The target was a DUF2726 domain-containing protein from Derxia.

Target sequence: MKLLFLLAVVAIVYFWWKKNARAVVAVRPPMVKRPLDEAQRQLFARLQSALPSAMILAQPSIAQLVESDDASLAAAQLDFAVLGRDARPIGVAVLAPLDPRQETLLTDAGLRVARFKPGALPDDQQIRDAFGYL

Starting nanobody, numbered sequentially along the chain: QVQLQESGGGLVQAGGSLRLSCAASGTDFEIDEMGWYRQAPGKEREFVATIFRGGNTNYADSVKGRFTISRDNAKNTVYLQMNSLKPEDTAVYYCAVFDTGDTFEIYWGQGTQVTVSS

A model of the two together, with the target as the first chain:
């Protein structure tokens, strides 16, 4: 009687501890992510190669580039912004169509919007014509 | 098919002025941005100025304060007023029309020669 009770208590404590240890071990540590997909990475490489003096801002929100009273419209994330020597935005490069209101917001602020298809990325001359002010 | 008709180039003395014009026709898209680029012999084509439909402008640093871009939206025509011309402004000037539809495209005019003599 007393021995069986002691073994049952030990078994309960062991399984409780093992269950809690499993839960702790099952918690995954934070892991790194790839912030750019393959098409974005390829476009970024093309932008860097063609525009060695420009600053390329990856994944900016519209709000980082343009003042707007419409916070939800300006919260949208772009693929890339091209900044001139003084870090002033001169245009954006995107891989998917923008909402027409987002495009209008950018162009009304004087920013060129250039859309490229992932399967037909621009060559250096097209990029320099689009963004190579200097 | 997009057609760009440029005019206004020529020979002028340093300190003089010229006014370039470019009319766009045959577009099946709204023209949001129009502008001017130039190319001197042995150099790459360089940006001069652009203007958006809403009136915002961009200028190359080398022409700021001397050149003024304007447009007539009803005629799809862009103008470049070039004042205080320098020999360094000598180039072929190209009209540019920007298509932001499906894929970004730039349509170019045939070019007009601007020659600034000393």
């Amino acid at each position: 009687m007393k021995l069986l009770f002691l073994l049952a208590v030990v078994a309960i404590v062991y399984f409780w501890w093992k269950k809690n240890a499993r839960a702790v071990v099952a918690v995954r540590p934070p892991m790194v992510k790839r912030p750019l997909d393959e098409a974005q990475r390829q476009l970024f490489a093309r932008l860097q190669s063609a525009l060695p003096s420009a600053m390329i801002l990856a994944q900016p929100s519209i709000a980082q580039l343009v003042e707007s009273d419409d916070a939800s419209l300006a919260a949208a994330q772009l693929d890339f912004a091209v900044l001139g020597r003084d870090a002033r935005p001169i245009g954006v490069a995107v891989l998917a169509p923008l909402d027409p209101r987002q495009e209008t917001l950018l162009t009304d602020a004087g920013l060129r919007v250039a859309r490229f298809k992932p399967g037909a990325l621009p060559d250096d001359q097209q990029i320099r014509d689009a963004f190579g002010y200097l | 098919q997009v057609q760009l008709q440029e005019s206004g180039g020529g020979l002028v003395q340093a300190g003089g002025s010229l006014r370039l014009s470019c009319a766009a026709s045959g577009t099946d898209f709204e023209i949001d941005e129009m502008g001017w680029y130039r190319q001197a012999p042995g150099k790459e084509r360089e940006f001069v100025a652009t203007i958006f439909r809403g009136g915002n402008t961009n200028y190359a640093d080398s022409v700021k304060g001397r050149f003024t871009i304007s447009r007539d939206n009803a005629k799809n025509t862009v103008y470049l007023q070039m004042n205080s011309l320098k020999p360094e402004d000598t180039a072929v000037y190209y009209c540019a029309v920007f298509d932001t539809g499906d894929t970004f495209e730039i349509y170019w005019g045939q070019g007009t020669q601007v020659t600034v003599s000393s």

All structures and effects on binding described here came from computation rather than measurement.

The first variant, D32N+E33S+F98L, was expected to reduce affinity sharply. In the starting binder, Asp32 of CDR1 rested against target Thr107, while Glu33 formed a salt bridge with target Arg112 and Phe98 of CDR3 lay against that same arginine. The variant could not be placed reliably on the target. Removing both a countercharge and an aromatic neighbour from Arg112 was a plausible cause, although no single substitution could be blamed. The starting design remained the reference, the best so far and the basis for the next variant.

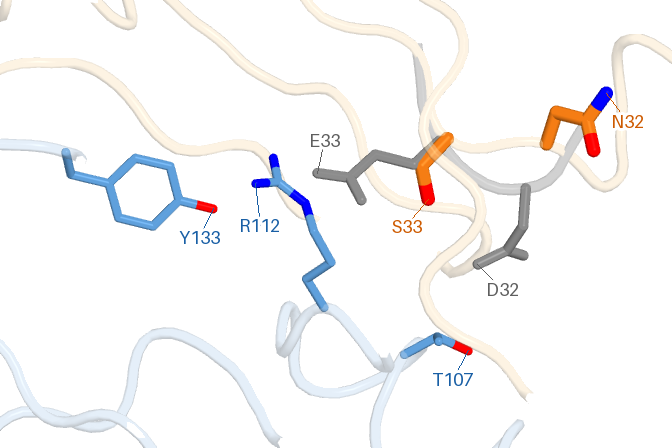
E33S and D32N are overlaid on the starting pose near target Thr107, Arg112 and Tyr133, with old side chains gray, new ones orange and target residues blue. Dashes in these pictures mark polar contacts in a single prediction; the description keeps to bonds found in a majority of the models.

F52I+T103K was also expected to bring a large reduction in affinity. Binder Phe52, in CDR2, had covered target Thr107, Gly110, Leu111 and Arg112, whereas Thr103 in CDR3 only grazed target Arg115 and Lys117. No dependable binding mode emerged. Isoleucine may have covered the first patch poorly, and lysine may have been repelled by the second.

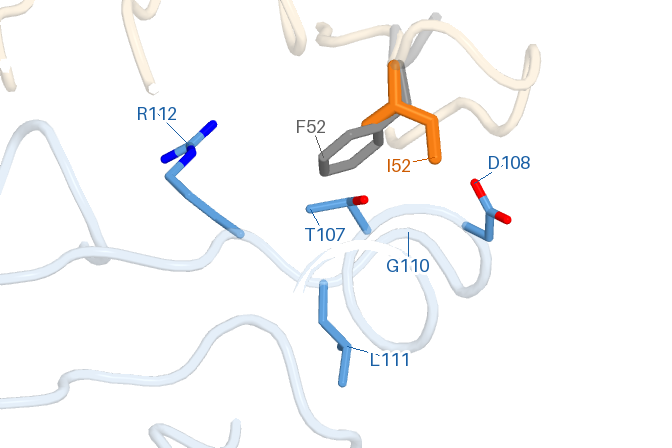
F52I is superimposed on the reference pose beside target Thr107, Gly110, Leu111 and Arg112.

T103V was expected to enhance affinity. Where the binder's threonine had made only glancing contact, valine settled against target Lys117. The two side chains are similar in shape, but valine has a methyl in place of the hydroxyl, which probably suited the hydrocarbon portion of the lysine. This variant became the reference.

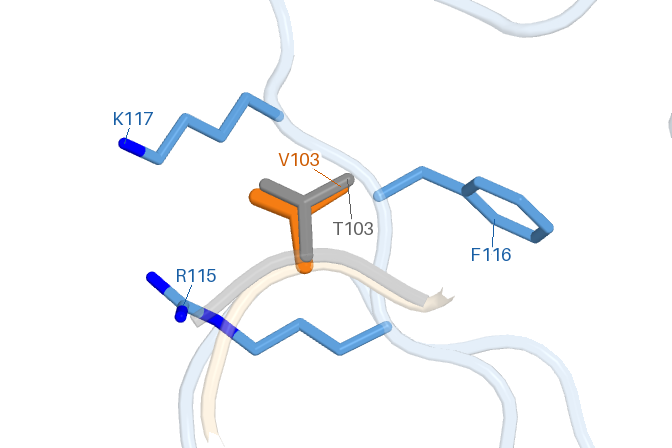
T103V is shown with target Arg115, Phe116 and Lys117.

For E33Y, the expectation was a steep reduction in affinity. The substitution removed the binder carboxylate that had paired with target Arg112, and the complex no longer had a well-defined arrangement. In this background, the bulky, neutral ring apparently could not make up for the salt bridge.

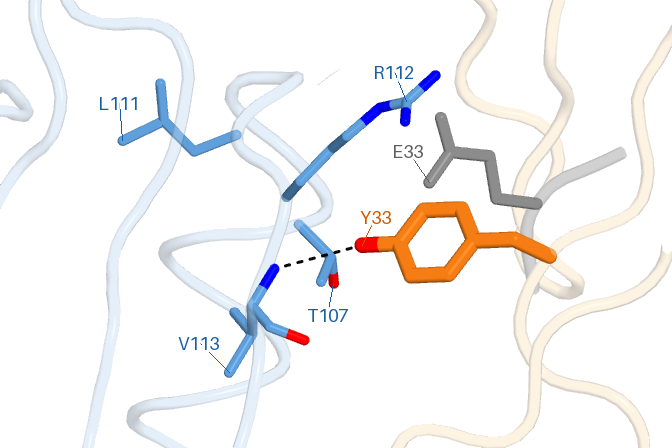
E33Y appears among target Thr107, Leu111, Arg112 and Val113.

The combination E33Y+G54A+D102E was expected to enhance affinity and replaced the reference. Binder Tyr33 gave up the salt bridge but lay against target Thr107 and Arg112 and hydrogen-bonded to the backbone of target Val113. In CDR2, Ala54 reached target Asp108, where glycine had made no steady contact. In CDR3, the salt bridge from Asp102 to target Arg115 gave way to a hydrogen bond from the Glu102 backbone.

The effects spread beyond these sites. Framework Tyr37 gained a hydrogen bond to target Arg112, and framework Phe47 met target Gly132. Binder Phe98 and Phe104 lost their packing against Arg112, and binder Asn56 lost its hydrogen bond to the Asp108 backbone. Since E33Y alone had fared so poorly, one or both companions presumably helped the interface accommodate the ring, but their contributions could not be separated.

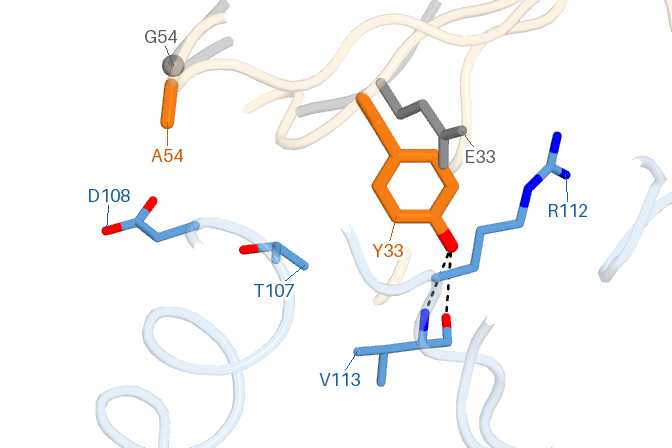
E33Y and G54A are drawn with target Thr107, Asp108, Arg112 and Val113.

Y33S+A54S+F104E was expected to reduce affinity greatly. Phe104 in CDR3 had contacted target Val113, Ala114, Arg115 and Ala130, and shared a backbone-to-backbone hydrogen bond with Arg115. Glutamate was probably ill suited to this largely nonpolar surface, while the serines removed the binder's Tyr33 ring and made its position 54 polar. Any of these changes could explain why no credible complex was obtained.

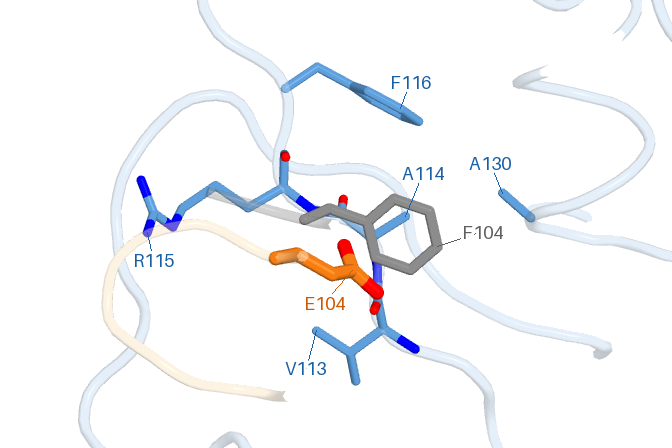
F104E is laid onto the reference pose near target Val113, Ala114, Arg115 and Ala130.

With A54M alone, affinity was expected to fall markedly. The binder's alanine had fitted against Asp108 on a target helix, but with methionine the binding geometry became uncertain. The site may have had room for a methyl group and little more.

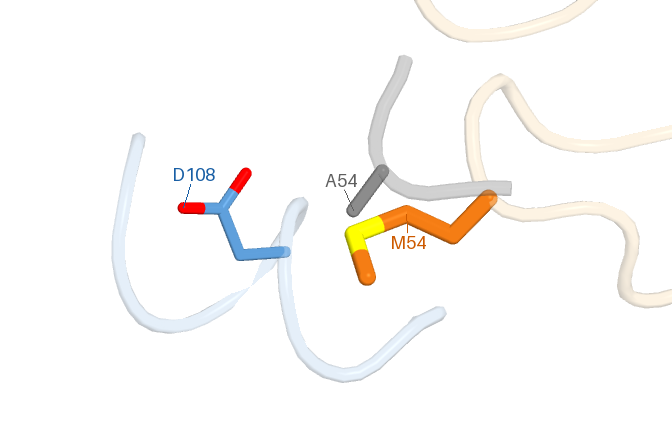
A54M is shown next to target Asp108.

F52E+E102Y carried a large expected reduction in affinity. It put a charge in place of the binder ring spanning target Thr107 and Gly110 to Arg112, and a ring in place of the binder glutamate beside target Arg115. No reliable pose was found. Lost packing at the first site and lost charge complementarity at the second were both reasonable explanations.

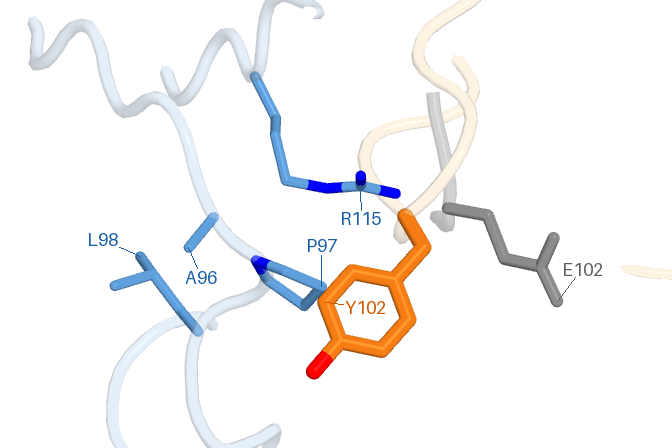
E102Y is overlaid on the reference pose with target Ala96, Pro97, Leu98 and Arg115.

The single substitution F52A was expected to reduce affinity severely. Cutting the binder's side chain back to a methyl removed the surface that had covered target Thr107, Gly110, Leu111 and Arg112, and left the nanobody without a settled position. This suggested that the ring was one of the anchors of the interface.

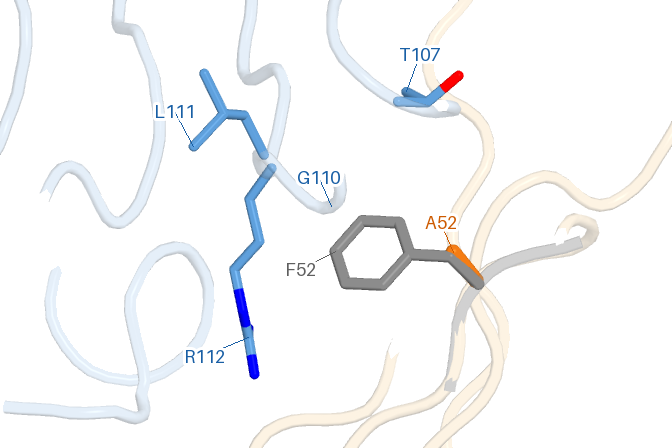
F52A is placed in the reference pose against target Thr107, Gly110, Leu111 and Arg112.

For Y33S+G101D, a far lower affinity was expected. Serine was probably too short to reproduce either the packing of binder Tyr33 or its hydrogen bond to target Val113. Gly101 in CDR3 had only brushed target Arg115, and although aspartate offered a complementary charge, the variant yielded no trustworthy structure in which to look for such a pair.

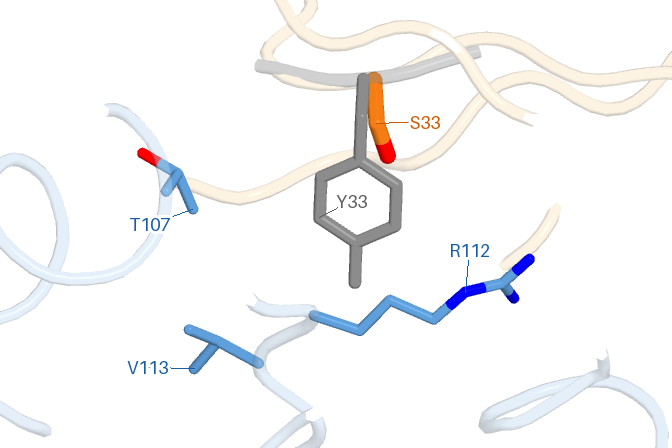
Y33S is superimposed on the reference pose near target Thr107, Arg112 and Val113.

D32P+G101T was expected to enhance affinity, and both substitutions passed into the new reference. Binder Pro32 kept the contact with target Thr107 while removing a negative charge that had sat close to target Glu103. The backbone of binder Thr101 formed a hydrogen bond to Glu103, and the neighbouring Thr100 now rested against that glutamate too. At target Arg115, binder Glu102 traded its backbone hydrogen bond for a salt bridge, and binder Phe104 lost its packing. Relief of repulsion and a closer fit of CDR3 may both have helped, though neither substitution was tested alone.

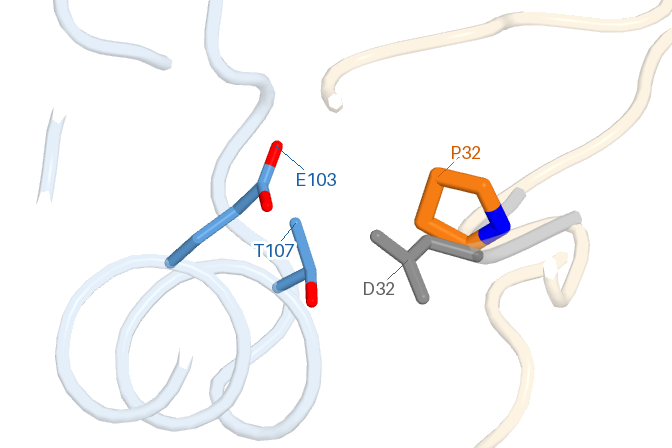
D32P is drawn beside target Glu103 and Thr107.

T100R was expected to reduce affinity substantially. Thr100 in CDR3 had hydrogen-bonded to target Glu103 and nestled against both it and target Val113. Arginine scarcely reached the glutamate despite its opposite charge. The hydrogen bond from binder Thr101 to Glu103 also disappeared, as did the salt bridge from binder Glu102 to target Arg115, suggesting that the long side chain had disturbed the seating of the loop.

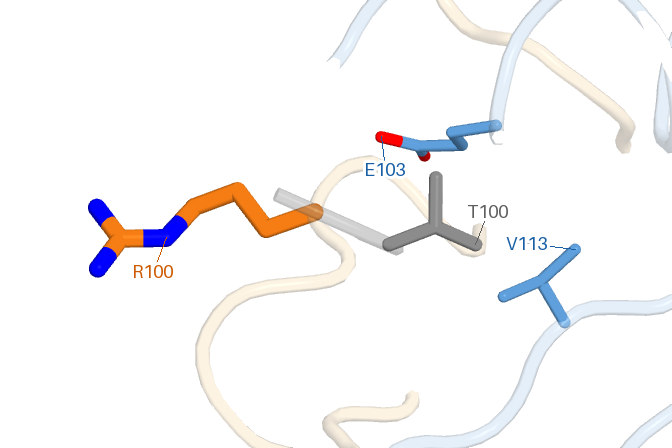
T100R appears with target Glu103 and Val113.

Pairing that substitution with another, as F52E+T100R, again gave a large expected reduction in affinity. The binder gave up both its aromatic cover near target Gly110 and its compact threonine at target Glu103. Unlike T100R alone, this variant could not be positioned with confidence, consistent with further damage from the loss of Phe52.

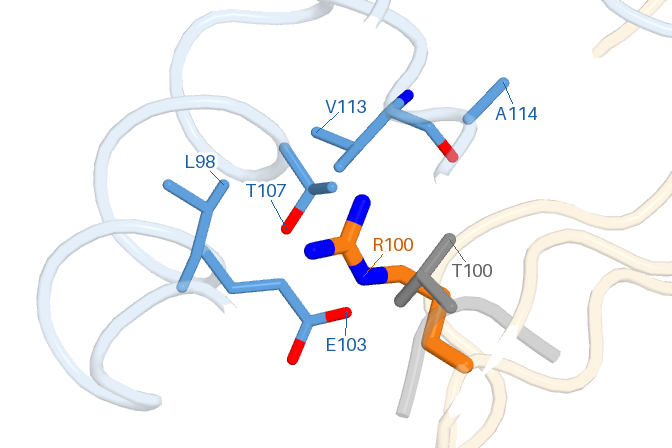
T100R is laid onto the reference pose among target Leu98, Glu103, Thr107 and Val113.

F98M+T100S was expected to leave affinity far below that of the reference. Binder Met98, like the phenylalanine before it, only skimmed target Arg112, Asp129 and Ala130. Binder Ser100 retained the hydrogen bond to target Glu103 but lost the packing against that residue and Val113, and the adjacent Thr101 lost its backbone hydrogen bond. These changes pointed to a role for the methyl group of Thr100, although an effect of F98M could not be excluded.

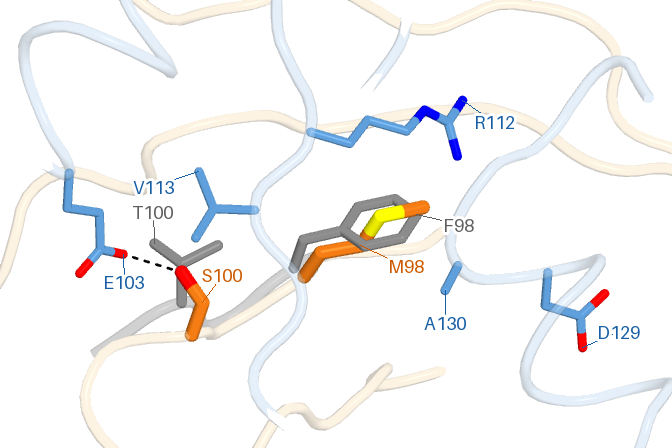
T100S and F98M are shown with target Glu103, Arg112, Val113, Asp129 and Ala130.

With R53L+F104W, a pronounced reduction in affinity was expected. Arg53 in CDR2 had made only marginal contact with target Thr104, Thr107 and Asp108, while binder Phe104 sat against target Ala114 and Ala130. The variant's placement was unresolved. Tryptophan may have been too large for its site, or the arginine may have supplied a longer-range attraction to Asp108.

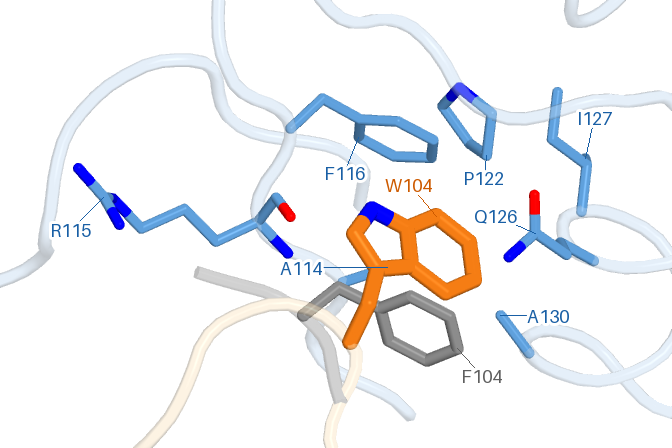
F104W is drawn amid target residues including Ala114, Arg115, Phe116 and Ala130.

F52L was expected to reduce affinity drastically. Leucine kept the binder position hydrophobic, yet no convincing complex formed over target Thr107 and Gly110 to Arg112. Taken with the alanine result, this implied that the patch needed the breadth and flatness of the ring as well as its nonpolar character.

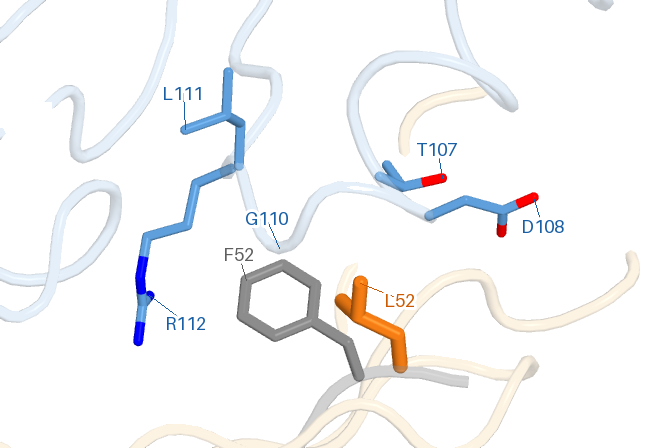
F52L is shown facing target Thr107, Asp108, Gly110, Leu111 and Arg112.

Y33D+N56Q+E102Q was expected to reduce affinity by a wide margin. Binder Asp33 formed a salt bridge with target Arg112, but without tyrosine's packing or its bond to target Val113. Gln56 in CDR2 touched target Gly110 as asparagine had, and binder Gln102 exchanged the salt bridge to target Arg115 for a backbone hydrogen bond.

Elsewhere, binder Phe98 and Phe104 gained contact with Arg112, and binder Val103 with target Lys117. However, binder Pro32 and Phe47 drew away from target Thr107 and Gly132, respectively, and binder Tyr37 lost its hydrogen bond to Arg112. The restored ion pair at position 33 seemingly could not offset the combined losses.

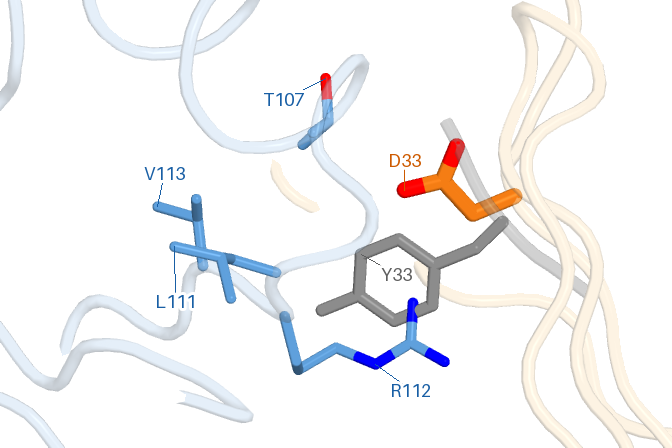
Y33D appears beside target Thr107, Leu111, Arg112 and Val113.

The best design overall carried D32P+E33Y+G54A+G101T+D102E+T103V. Its interface was modelled with confidence, and its predicted affinity was far higher than that of the starting nanobody.

Final sequence: QVQLQESGGGLVQAGGSLRLSCAASGTDFEIPYMGWYRQAPGKEREFVATIFRAGNTNYADSVKGRFTISRDNAKNTVYLQMNSLKPEDTAVYYCAVFDTTEVFEIYWGQGTQVTVSS

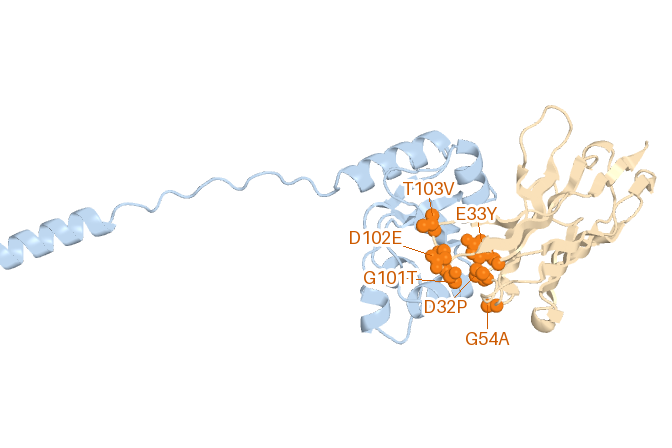
The whole final complex is shown with the target pale blue, the binder pale orange and the side chains that differ from the start as orange spheres.

The predictions favored a binder that covered the target from Thr107 to Val113 with aromatic side chains: phenylalanine at binder position 52 and tyrosine at 33, the latter only once Ala54 and Glu102 accompanied it. In CDR3, they favored compact Thr100 against target Glu103 and Val113, an acid at 102 near target Arg115, nonpolar valine at 103, and Phe104 against target Ala114 and Ala130. Binder Pro32 and Thr101 were favored as a pair near target Glu103. The framework, never varied, added salt bridges from Glu44, Arg45 and Asp61 to target Arg128, Asp129 and Arg85, respectively.

The clearest changes to avoid in the binder were removing the ring at 52 and placing a long side chain at 54 or 100. Serine or aspartate at 33, serine at 100, and glutamate or tryptophan at 104 were also disfavored, though only tested in combinations. On this surface, predicted affinity seemed to depend on close fit, and a complementary charge did not compensate when that fit was lost.